Designing a minibinder against Spore-associated protein A

The target is Spore-associated protein A, with the sequence: MLAAGATIGLPGTAQAASAYNGACGSGYTVIDQQRLESGATVFLTYSSGGYNCVVTVREYTGVVESMNAWIMRSGDESSSDEDPGDFTSYAGPVYTYAKGSCVDWGGSYMYGSTTQRGTHCG

The starting binder has the sequence: MDREEYRELQGMLRAVHAAQERARAVIADHPGSQEARDAAPHLAFLQREEPHIIRRMLEVLERMA

Backbone model:
Amino acid sequence: MLAAGATIGLPGTAQAASAYNGACGSGYTVIDQQRLESGATVFLTYSSGGYNCVVTVREYTGVVESMNAWIMRSGDESSSDEDPGDFTSYAGPVYTYAKGSCVDWGGSYMYGSTTQRGTHCG
Amino acid sequence: MDREEYRELQGMLRAVHAAQERARAVIADHPGSQEARDAAPHLAFLQREEPHIIRRMLEVLERMA
């Protein structure tokens, strides 16, 4: 594609957002993502079986750093799953069954975090 | 509020400095290792982010003046 996509500051190089690493497993497709200014991307994935999965993937790996990935059905704390820890590459995968529901999801890496609420209803 | 934003940026700067120290320690303590090779671009990223955070802090201070 043309360089037109570079206007939002995504040059596609070593400083580019991390790529989805496949950690949710086969059958899961990325449906949303949020880049953290600290250098990671939180990916929301979906399977046709009605499960959503989240991973937080670092742009630069190796040094152990604090991270999290989490998900739940909106308004239903009992459906929550999370993977807080000290990781070198990614946090997660974490899963929830969300067919027919909205999902809340997010993650963190060092000083960066995102919280998405009431998304992807259906 | 400007004051809350400034405190948040201070926390971010402290986190960047701590992460730089961790990366530097890996490089110094394990030269030639894969860990050290991975730590170098991580450190470089943190070094690029630091002045951006400092610039944002200065902008907040100017608004509070």
């Amino acid at each position: 594609m043309l360089a037109a996509g570079a206007t939002i500051g995504l040059p596609g190089t070593a400083q580019a957002a991390s790529a989805y690493n496949g950690a949710c497993g086969s059958g899961y497709t990325v449906i949303d993502q949020q880049r953290l200014e600290s250098g990671a991307t939180v990916f929301l994935t979906y399977s046709s079986g009605g499960y959503n999965c989240v991973v937080t993937v670092r742009e630069y790996t190796g040094v152990v750093e604090s991270m999290n990935a989490w998900i739940m059905r909106s308004g239903d704390e009992s459906s929550s799953d999370e993977d807080p820890g000290d990781f070198t590459s990614y946090a997660g995968p974490v899963y929830t069954y969300a067919k027919g529901s909205c999902v809340d999801w997010g993650g963190s890496y060092m000083y960066g975090s995102t919280t998405q609420r009431g998304t992807h209803c259906g | 509020m400007d004051r809350e934003e400034y405190r948040e940026l201070q926390g971010m700067l402290r986190a960047v400095h701590a992460a730089q120290e961790r990366a530097r320690a890996v490089i110094a303590d394990h030269p030639g290792s894969q860990e050290a090779r991975d730590a170098a671009p991580h450190l470089a990223f943190l070094q690029r982010e630091e002045p951006h955070i400092i610039r944002r802090m200065l902008e907040v201070l100017e608004r509070m003046a």

All structures and binding changes described here are computational predictions, not experimental observations.

The first candidate makes two swaps in the binder, M12L in helix 1 and L46K in helix 2. Met12 rests against the target's Tyr111, and Leu46 against the target's Met110. Does the pair weaken or strengthen binding?

Prediction: It weakens binding, so the starting design stays. Leu12 still meets target Tyr111, while Lys46 keeps the Met110 contact and hydrogen-bonds to the target's Tyr111 and Ser38 backbone. Nearby packing shifts, with both gains and losses. Placing a charge beside hydrophobic residues may cost more than the hydrogen bonds repay, but either swap could be responsible.

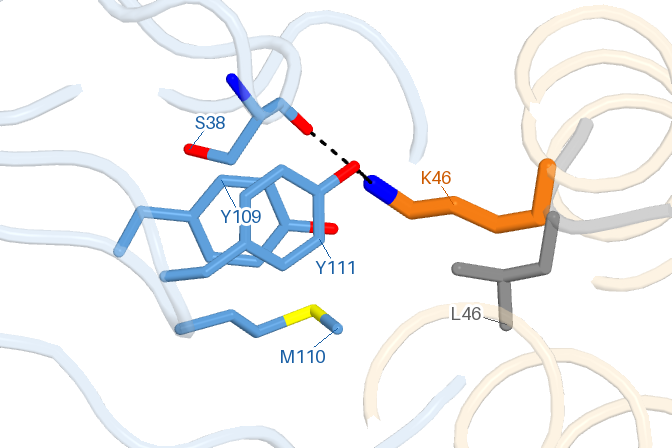
L46K is shown near target Ser38, Met110 and Tyr111, with the old side chain in gray, the new one in orange and target residues in blue. Dashes in these pictures mark polar contacts in a single prediction; only those that persist from model to model count as bonds in the text.

The binder's Phe45, in helix 2, lies against the target's Ser38, Gly39 and Tyr60. Is F45W an upgrade for binding over the best design so far?

Prediction: No, it's a downgrade. Trp45 keeps those partners and adds packing and a hydrogen bond with target Gln15, but the binder's His42 and Leu46 both lose touch with target Met110. The larger ring may gain its extra reach at its neighbors' expense.

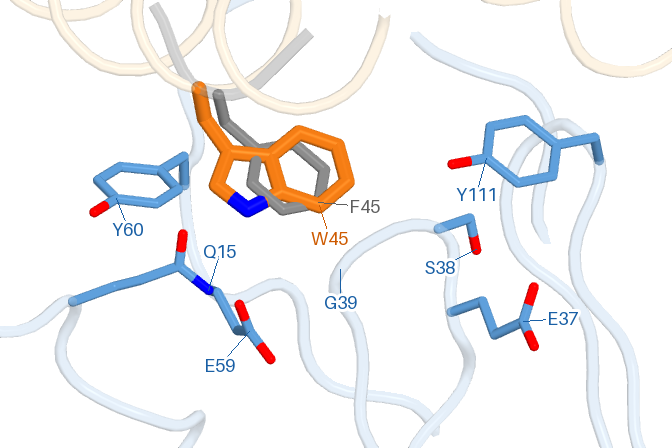
F45W is shown with target Gln15, Ser38, Gly39 and Tyr60.

F45L replaces the same binder ring, which covers target Ser38, Gly39 and Tyr60, with a branched aliphatic side chain. If this candidate were made, would it lose grip on the target?

Prediction: Yes, its grip would loosen greatly. No reliable bound structure emerges, so the new contacts are unknown. Taken with the tryptophan result, this suggests that the site suits a flat ring of about phenylalanine's size.

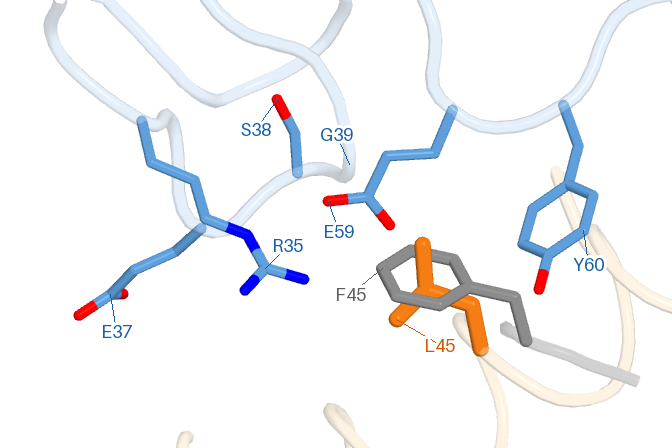
F45L is shown with target Ser38, Gly39 and Tyr60.

In helix 1, M12Q puts a polar amide in place of the binder methionine that leans on target Tyr111. Would one anticipate this candidate to bind less well than the best design so far?

Prediction: Yes, weaker binding is anticipated. Gln12 still reaches the tyrosine, so no lost contact explains the drop. Methionine's nonpolar, sulfur-containing chain probably suits the aromatic surface better than an amide, which is costlier to take out of water.

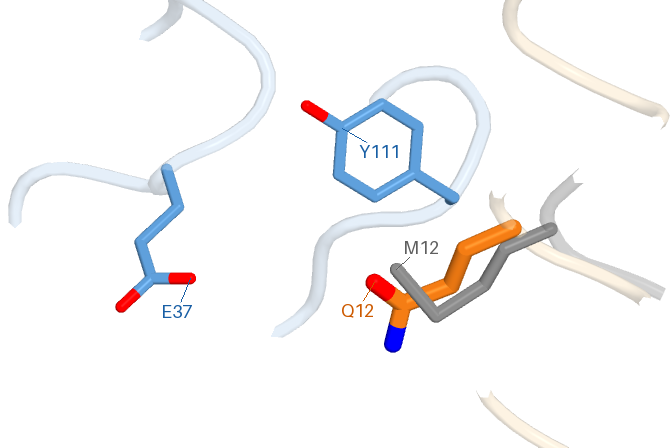
M12Q is shown with target Glu37 and Tyr111.

P41T and R56H both alter the binder's helix 2. Pro41 sits against the target's Tyr60, and Arg56 forms a salt bridge with the target's Glu37. Do these swaps weaken or strengthen binding?

Prediction: They weaken it sharply, and the binder cannot be placed with confidence. Threonine lacks proline's nonpolar ring, and histidine is shorter than arginine and mostly uncharged. Both contacts could suffer, though this candidate cannot separate the effects.

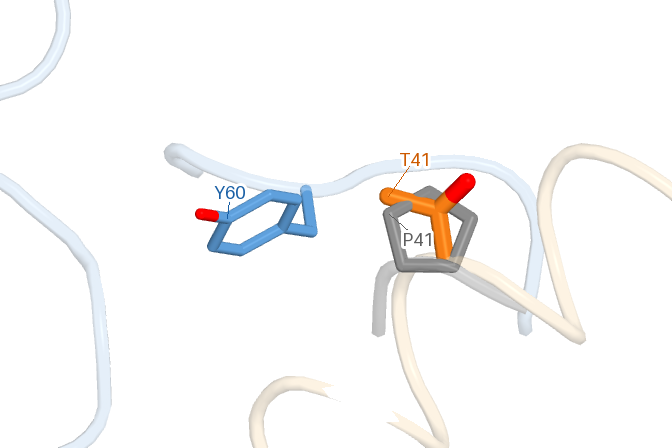
P41T is shown beside target Tyr60.

P41V changes only the binder proline that touches target Tyr60, this time to a small hydrophobic residue. Is it an upgrade for binding?

Prediction: No, it's a downgrade, with no dependable structure to inspect. Since valine is also nonpolar, hydrophobicity alone seems insufficient. Proline may contribute the fit of its ring against the tyrosine, or a backbone shape that neither valine nor threonine reproduces.

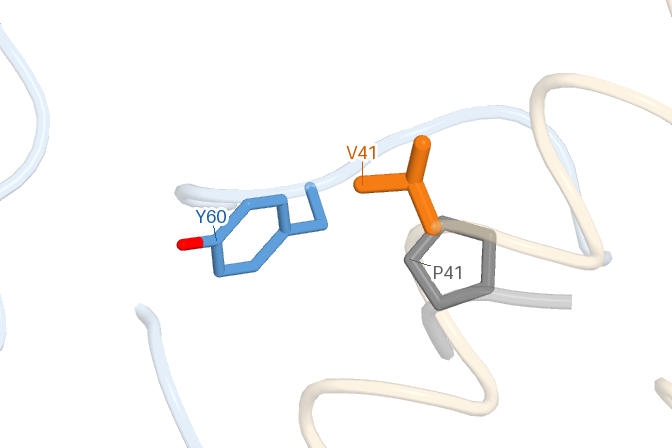
P41V is shown beside target Tyr60.

The binder's Glu49, in helix 2, only grazes the target's Glu37 and Tyr111. E49K reverses its charge. Would this candidate lose grip on the target?

Prediction: Yes, its grip would be much looser, and how it would sit is unclear. A lysine near a target glutamate might seem attractive, and the faint original contacts do not explain the loss. Glu49 may help balance charges within the binder, but that is conjecture.

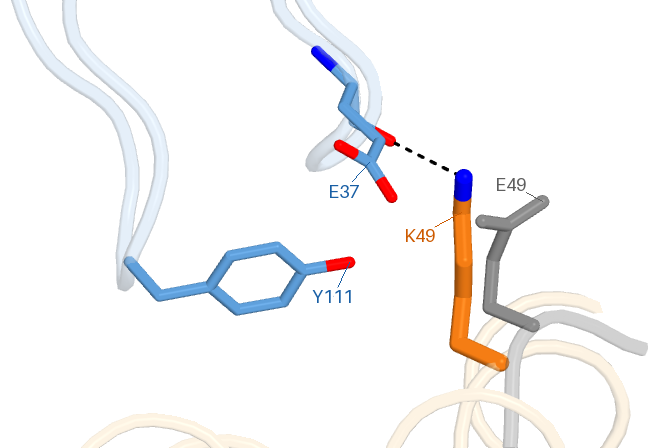
E49K is shown with target Glu37 and Tyr111.

D38N and H42F come together in helix 2. The binder's Asp38 brushes target Thr61 and Gly62, while its His42 nestles against target Val63 and Met110 and hydrogen-bonds to target Glu65. Would one anticipate poorer binding than with the best design so far?

Prediction: No, comparable binding is anticipated, and neither swap is kept. Asn38 remains peripheral. Phe42 gives up the hydrogen bond but contacts target Tyr60, Val63, Glu65 and Met110. Binder Arg48 gains a hydrogen bond to target Tyr60, and target Met110 trades binder Leu46 for Ala19. Broader ring packing may offset the lost bond, although the swaps are not tested separately.

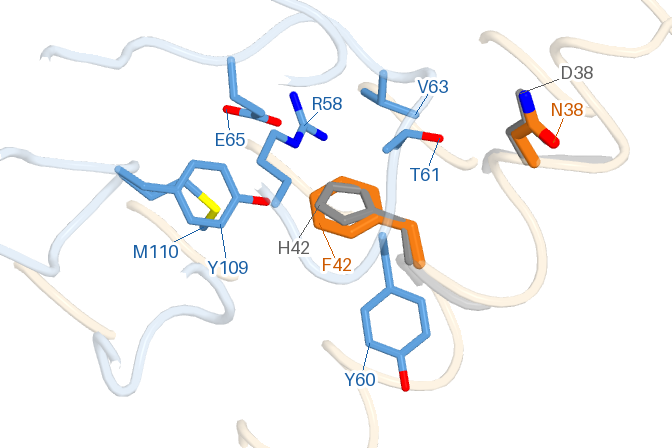
H42F and D38N are shown with target Tyr60, Thr61, Val63, Glu65 and Met110.

H42L puts leucine in place of that binder histidine, which touches target Val63 and Met110 and bonds to target Glu65. Does it weaken or strengthen binding?

Prediction: It weakens binding severely, leaving no trustworthy model of the complex. Leucine offers neither a hydrogen bond nor a flat ring. The tolerance for phenylalanine hints that ring shape matters here.

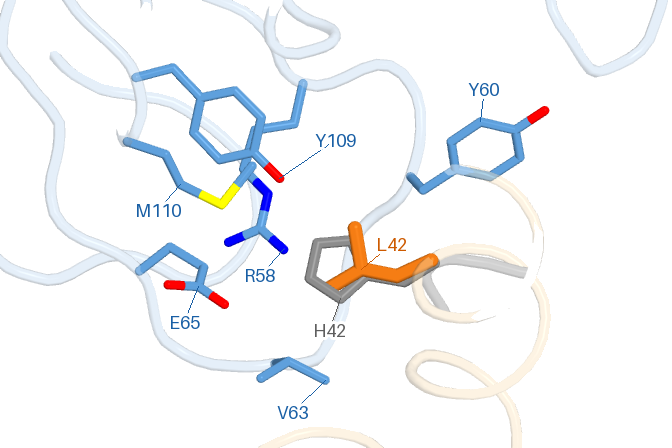
H42L, laid onto the earlier design's pose, is shown with target Tyr60, Val63, Glu65 and Met110.

L46A shortens the binder's Leu46, which reaches from helix 2 to target Met110, to a methyl group. Is this an upgrade for binding over the best design so far?

Prediction: No, it's a large downgrade, and the bound arrangement is uncertain. Alanine is probably too short to cover the methionine, leaving a gap in the hydrophobic packing.

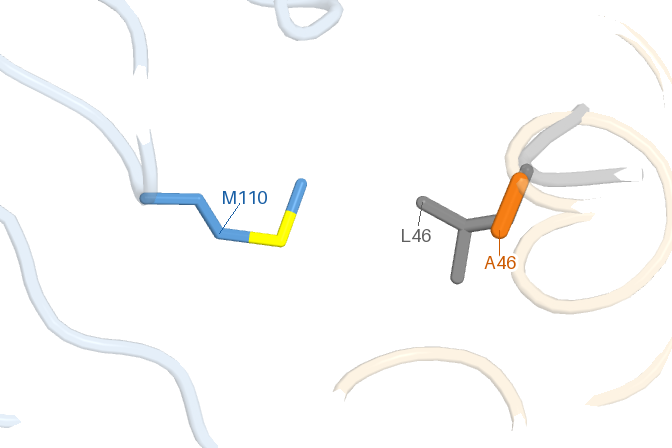
L46A, laid onto the earlier design's pose, is shown with target Met110.

Farther along helix 2, the binder's Ile53 makes only glancing contact with target Tyr111. If the I53M candidate were made, would it lose grip on the target?

Prediction: No, its grip would tighten, and I53M is carried forward. Met53 settles against the tyrosine, although binder Ala15 eases away from it. The longer, unbranched side chain likely reaches a surface that isoleucine can only approach.

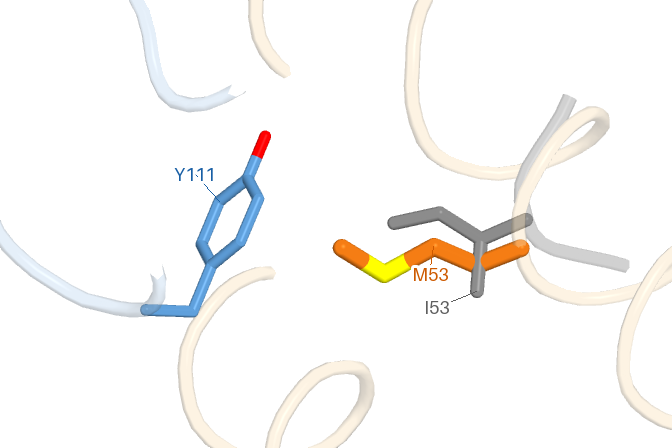
I53M is shown beside target Tyr111.

The binder's Arg22, in helix 1, forms a salt bridge with Glu65 on a target strand. Would one anticipate R22T to bind less well than the best design so far, which now has Met53?

Prediction: Yes, far weaker binding is anticipated, with no convincing placement on the target. Threonine is short and neutral, so loss of the salt bridge is the likely cause.

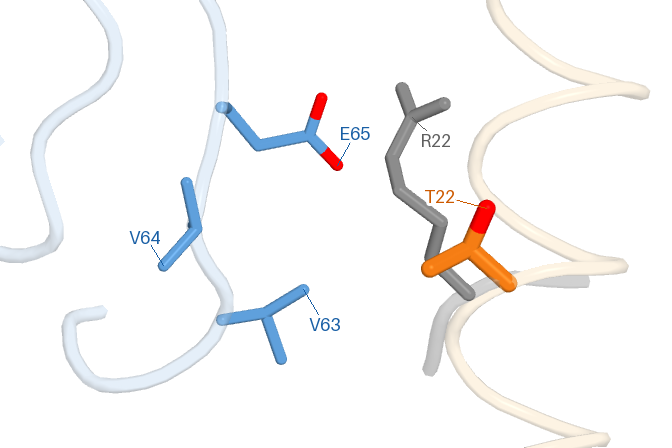
R22T is shown with target Val63, Val64 and Glu65.

A15I enlarges the binder's Ala15, a helix 1 residue that now just skims target Tyr111. Does it weaken or strengthen binding?

Prediction: It strengthens binding, and A15I joins I53M in the best design so far. Ile15 presses against both Met110 and Tyr111 of the target. The salt bridge from binder Arg56 to target Glu37 drops out, but fuller coverage of the hydrophobic loop apparently outweighs that loss.

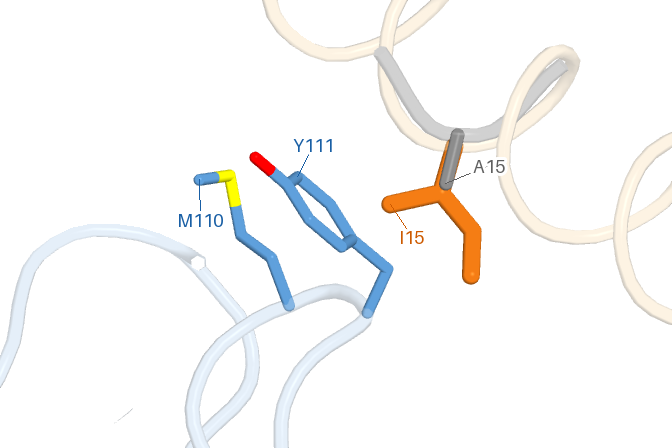
A15I is shown with target Met110 and Tyr111.

H42N and E49R are paired in helix 2. The binder's His42 now contacts target Tyr60, Val63, Glu65 and Met110, with a hydrogen bond to the glutamate, while its Glu49 lightly touches target Glu37 and Tyr111. Is the pair an upgrade for binding?

Prediction: No, it's a steep downgrade, and the new contacts cannot be assigned. Removing the ring at position 42 and making position 49 positive each echo an earlier loss, so either or both may be to blame.

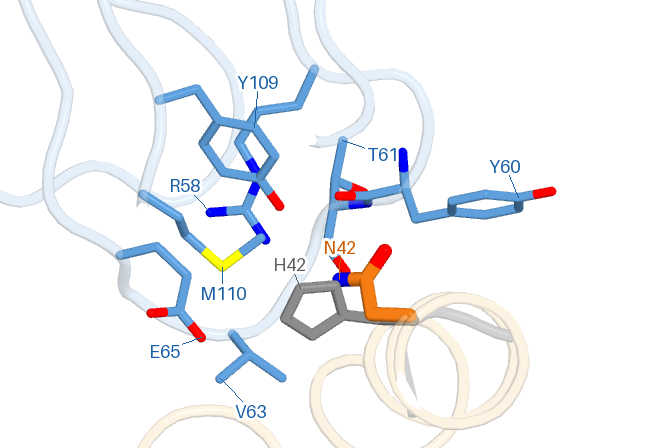
H42N, laid onto the earlier design's pose, is shown with target Tyr60, Val63, Glu65 and Met110.

Another candidate combines A19R in helix 1 with R56H in helix 2. The binder's Ala19 sits at the fringe of target Glu65 and Met110, and its Arg56 currently has no stable partner on the target. Would this candidate lose grip?

Prediction: Yes, its grip would loosen drastically, and no clear bound structure results. Arg19 could in principle pair with target Glu65, but it may be too bulky for the space. A contribution from R56H cannot be excluded.

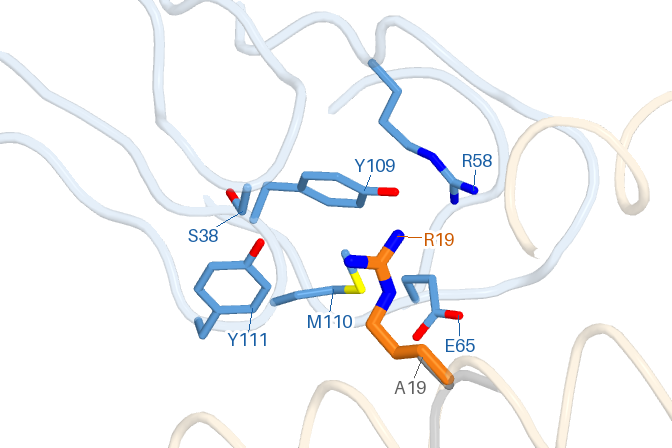
A19R, laid onto the earlier design's pose, is shown with target Arg58, Glu65, Tyr109 and Met110.

H42D places aspartate where the binder's histidine lies among target Tyr60, Val63 and Met110 and hydrogen-bonds to target Glu65. Would one anticipate poorer binding than with the best design so far?

Prediction: Yes, much weaker binding is anticipated. The complex cannot be modelled reliably, but aspartate removes the ring and would bring a negative charge near the target's glutamate, plausibly adding repulsion to lost packing.

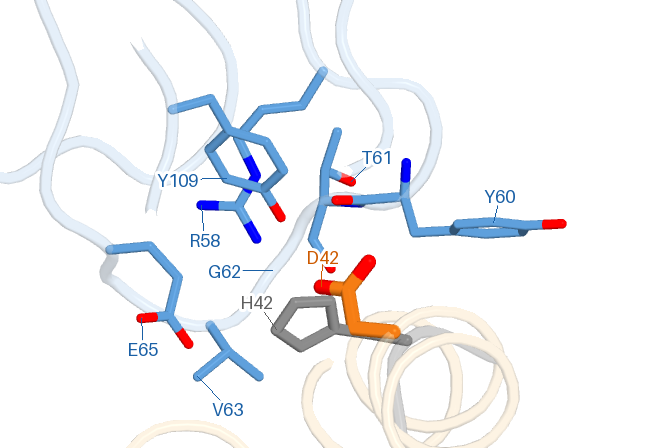
H42D, laid onto the earlier design's pose, is shown with target Arg58, Tyr60, Val63 and Glu65.

E49D keeps the charge of the binder's Glu49, at the edge of target Glu37 and Tyr111, and shortens the side chain by one carbon. Does it weaken or strengthen binding?

Prediction: It weakens binding, even though Asp49 gains a hydrogen bond to target Tyr111. The contacts do not account for this. The loss is milder than with lysine, suggesting that both charge and length matter.

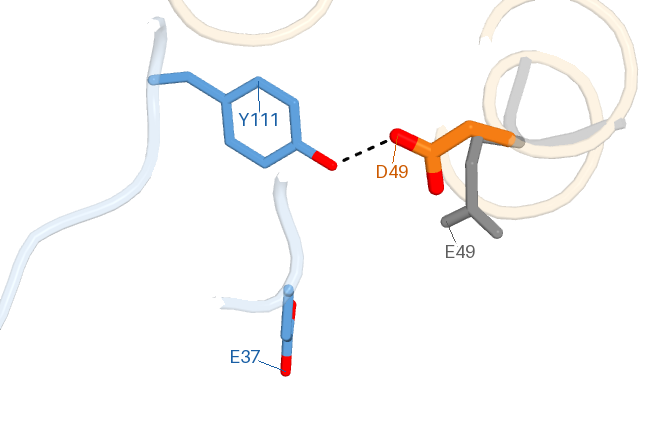
E49D is shown with target Glu37 and Tyr111, with the old binder laid onto the new pose.

E8K and V26I both lie in the binder's helix 1. Glu8 makes no lasting contact with the target, and Val26 only just reaches target Val63. Is the pair an upgrade for binding over the best design so far?

Prediction: Yes, it's an upgrade, and both swaps are kept. Lys8 also lacks a steady partner, while Ile26 fits against target Val63. Binder Asp38 now meets target Gly62 and binder Arg56 regains its salt bridge with target Glu37, though binder His42 slips off target Tyr60. Isoleucine's extra carbon offers a plausible explanation, but the charge change at position 8 may contribute too.

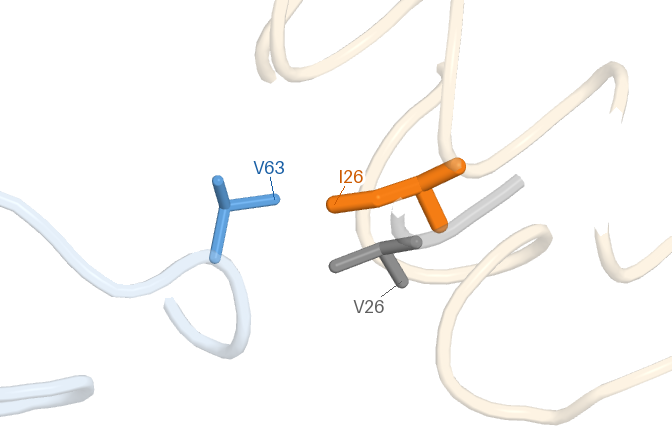
V26I is shown beside target Val63.

The best design overall carries E8K, A15I, V26I and I53M. It is predicted to bind far better than the start, with a confidently modelled interface. Its sequence is: MDREEYRKLQGMLRIVHAAQERARAIIADHPGSQEARDAAPHLAFLQREEPHMIRRMLEVLERMA

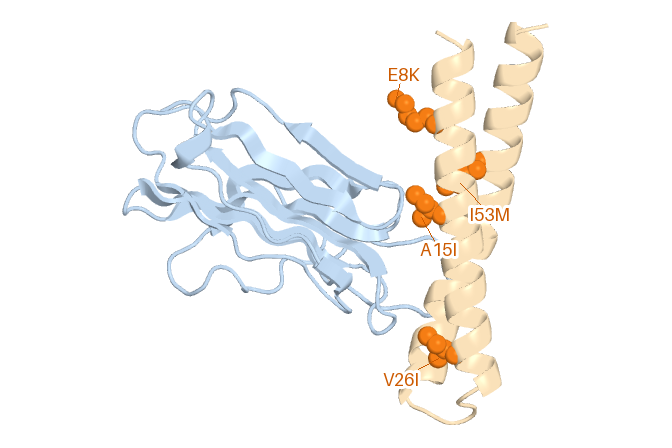
The whole final complex is shown with the target in pale blue, the binder in pale orange and the side chains that differ from the start as orange spheres.

The predictions favor a binder that surrounds the target's Met110 and Tyr111 loop with sizeable hydrophobic side chains: Met12, Ile15 and Val16 from helix 1, and Leu46 and Met53 from helix 2. Against target Tyr60 they favor the binder's Pro41 and Phe45, with the phenylalanine also covering target Ser38 and Gly39. Binder position 42 appears to need a flat ring, histidine or possibly phenylalanine, while binder Ile26 and Asp38 meet target Val63 and Gly62, respectively.

Among charged residues, the predictions favor binder Arg22 opposite target Glu65, and glutamate at binder position 49 despite its slight contact. The bridge from binder Arg56 to target Glu37 seems less essential. They argue against shrinking Leu46, making position 12 polar, replacing Pro41, resizing Phe45, removing the ring at 42, or shortening Glu49 or reversing its charge, and more tentatively against a bulky residue at 19. On this target, predicted gains come with fuller nonpolar packing, and an added hydrogen bond is no assurance of improvement.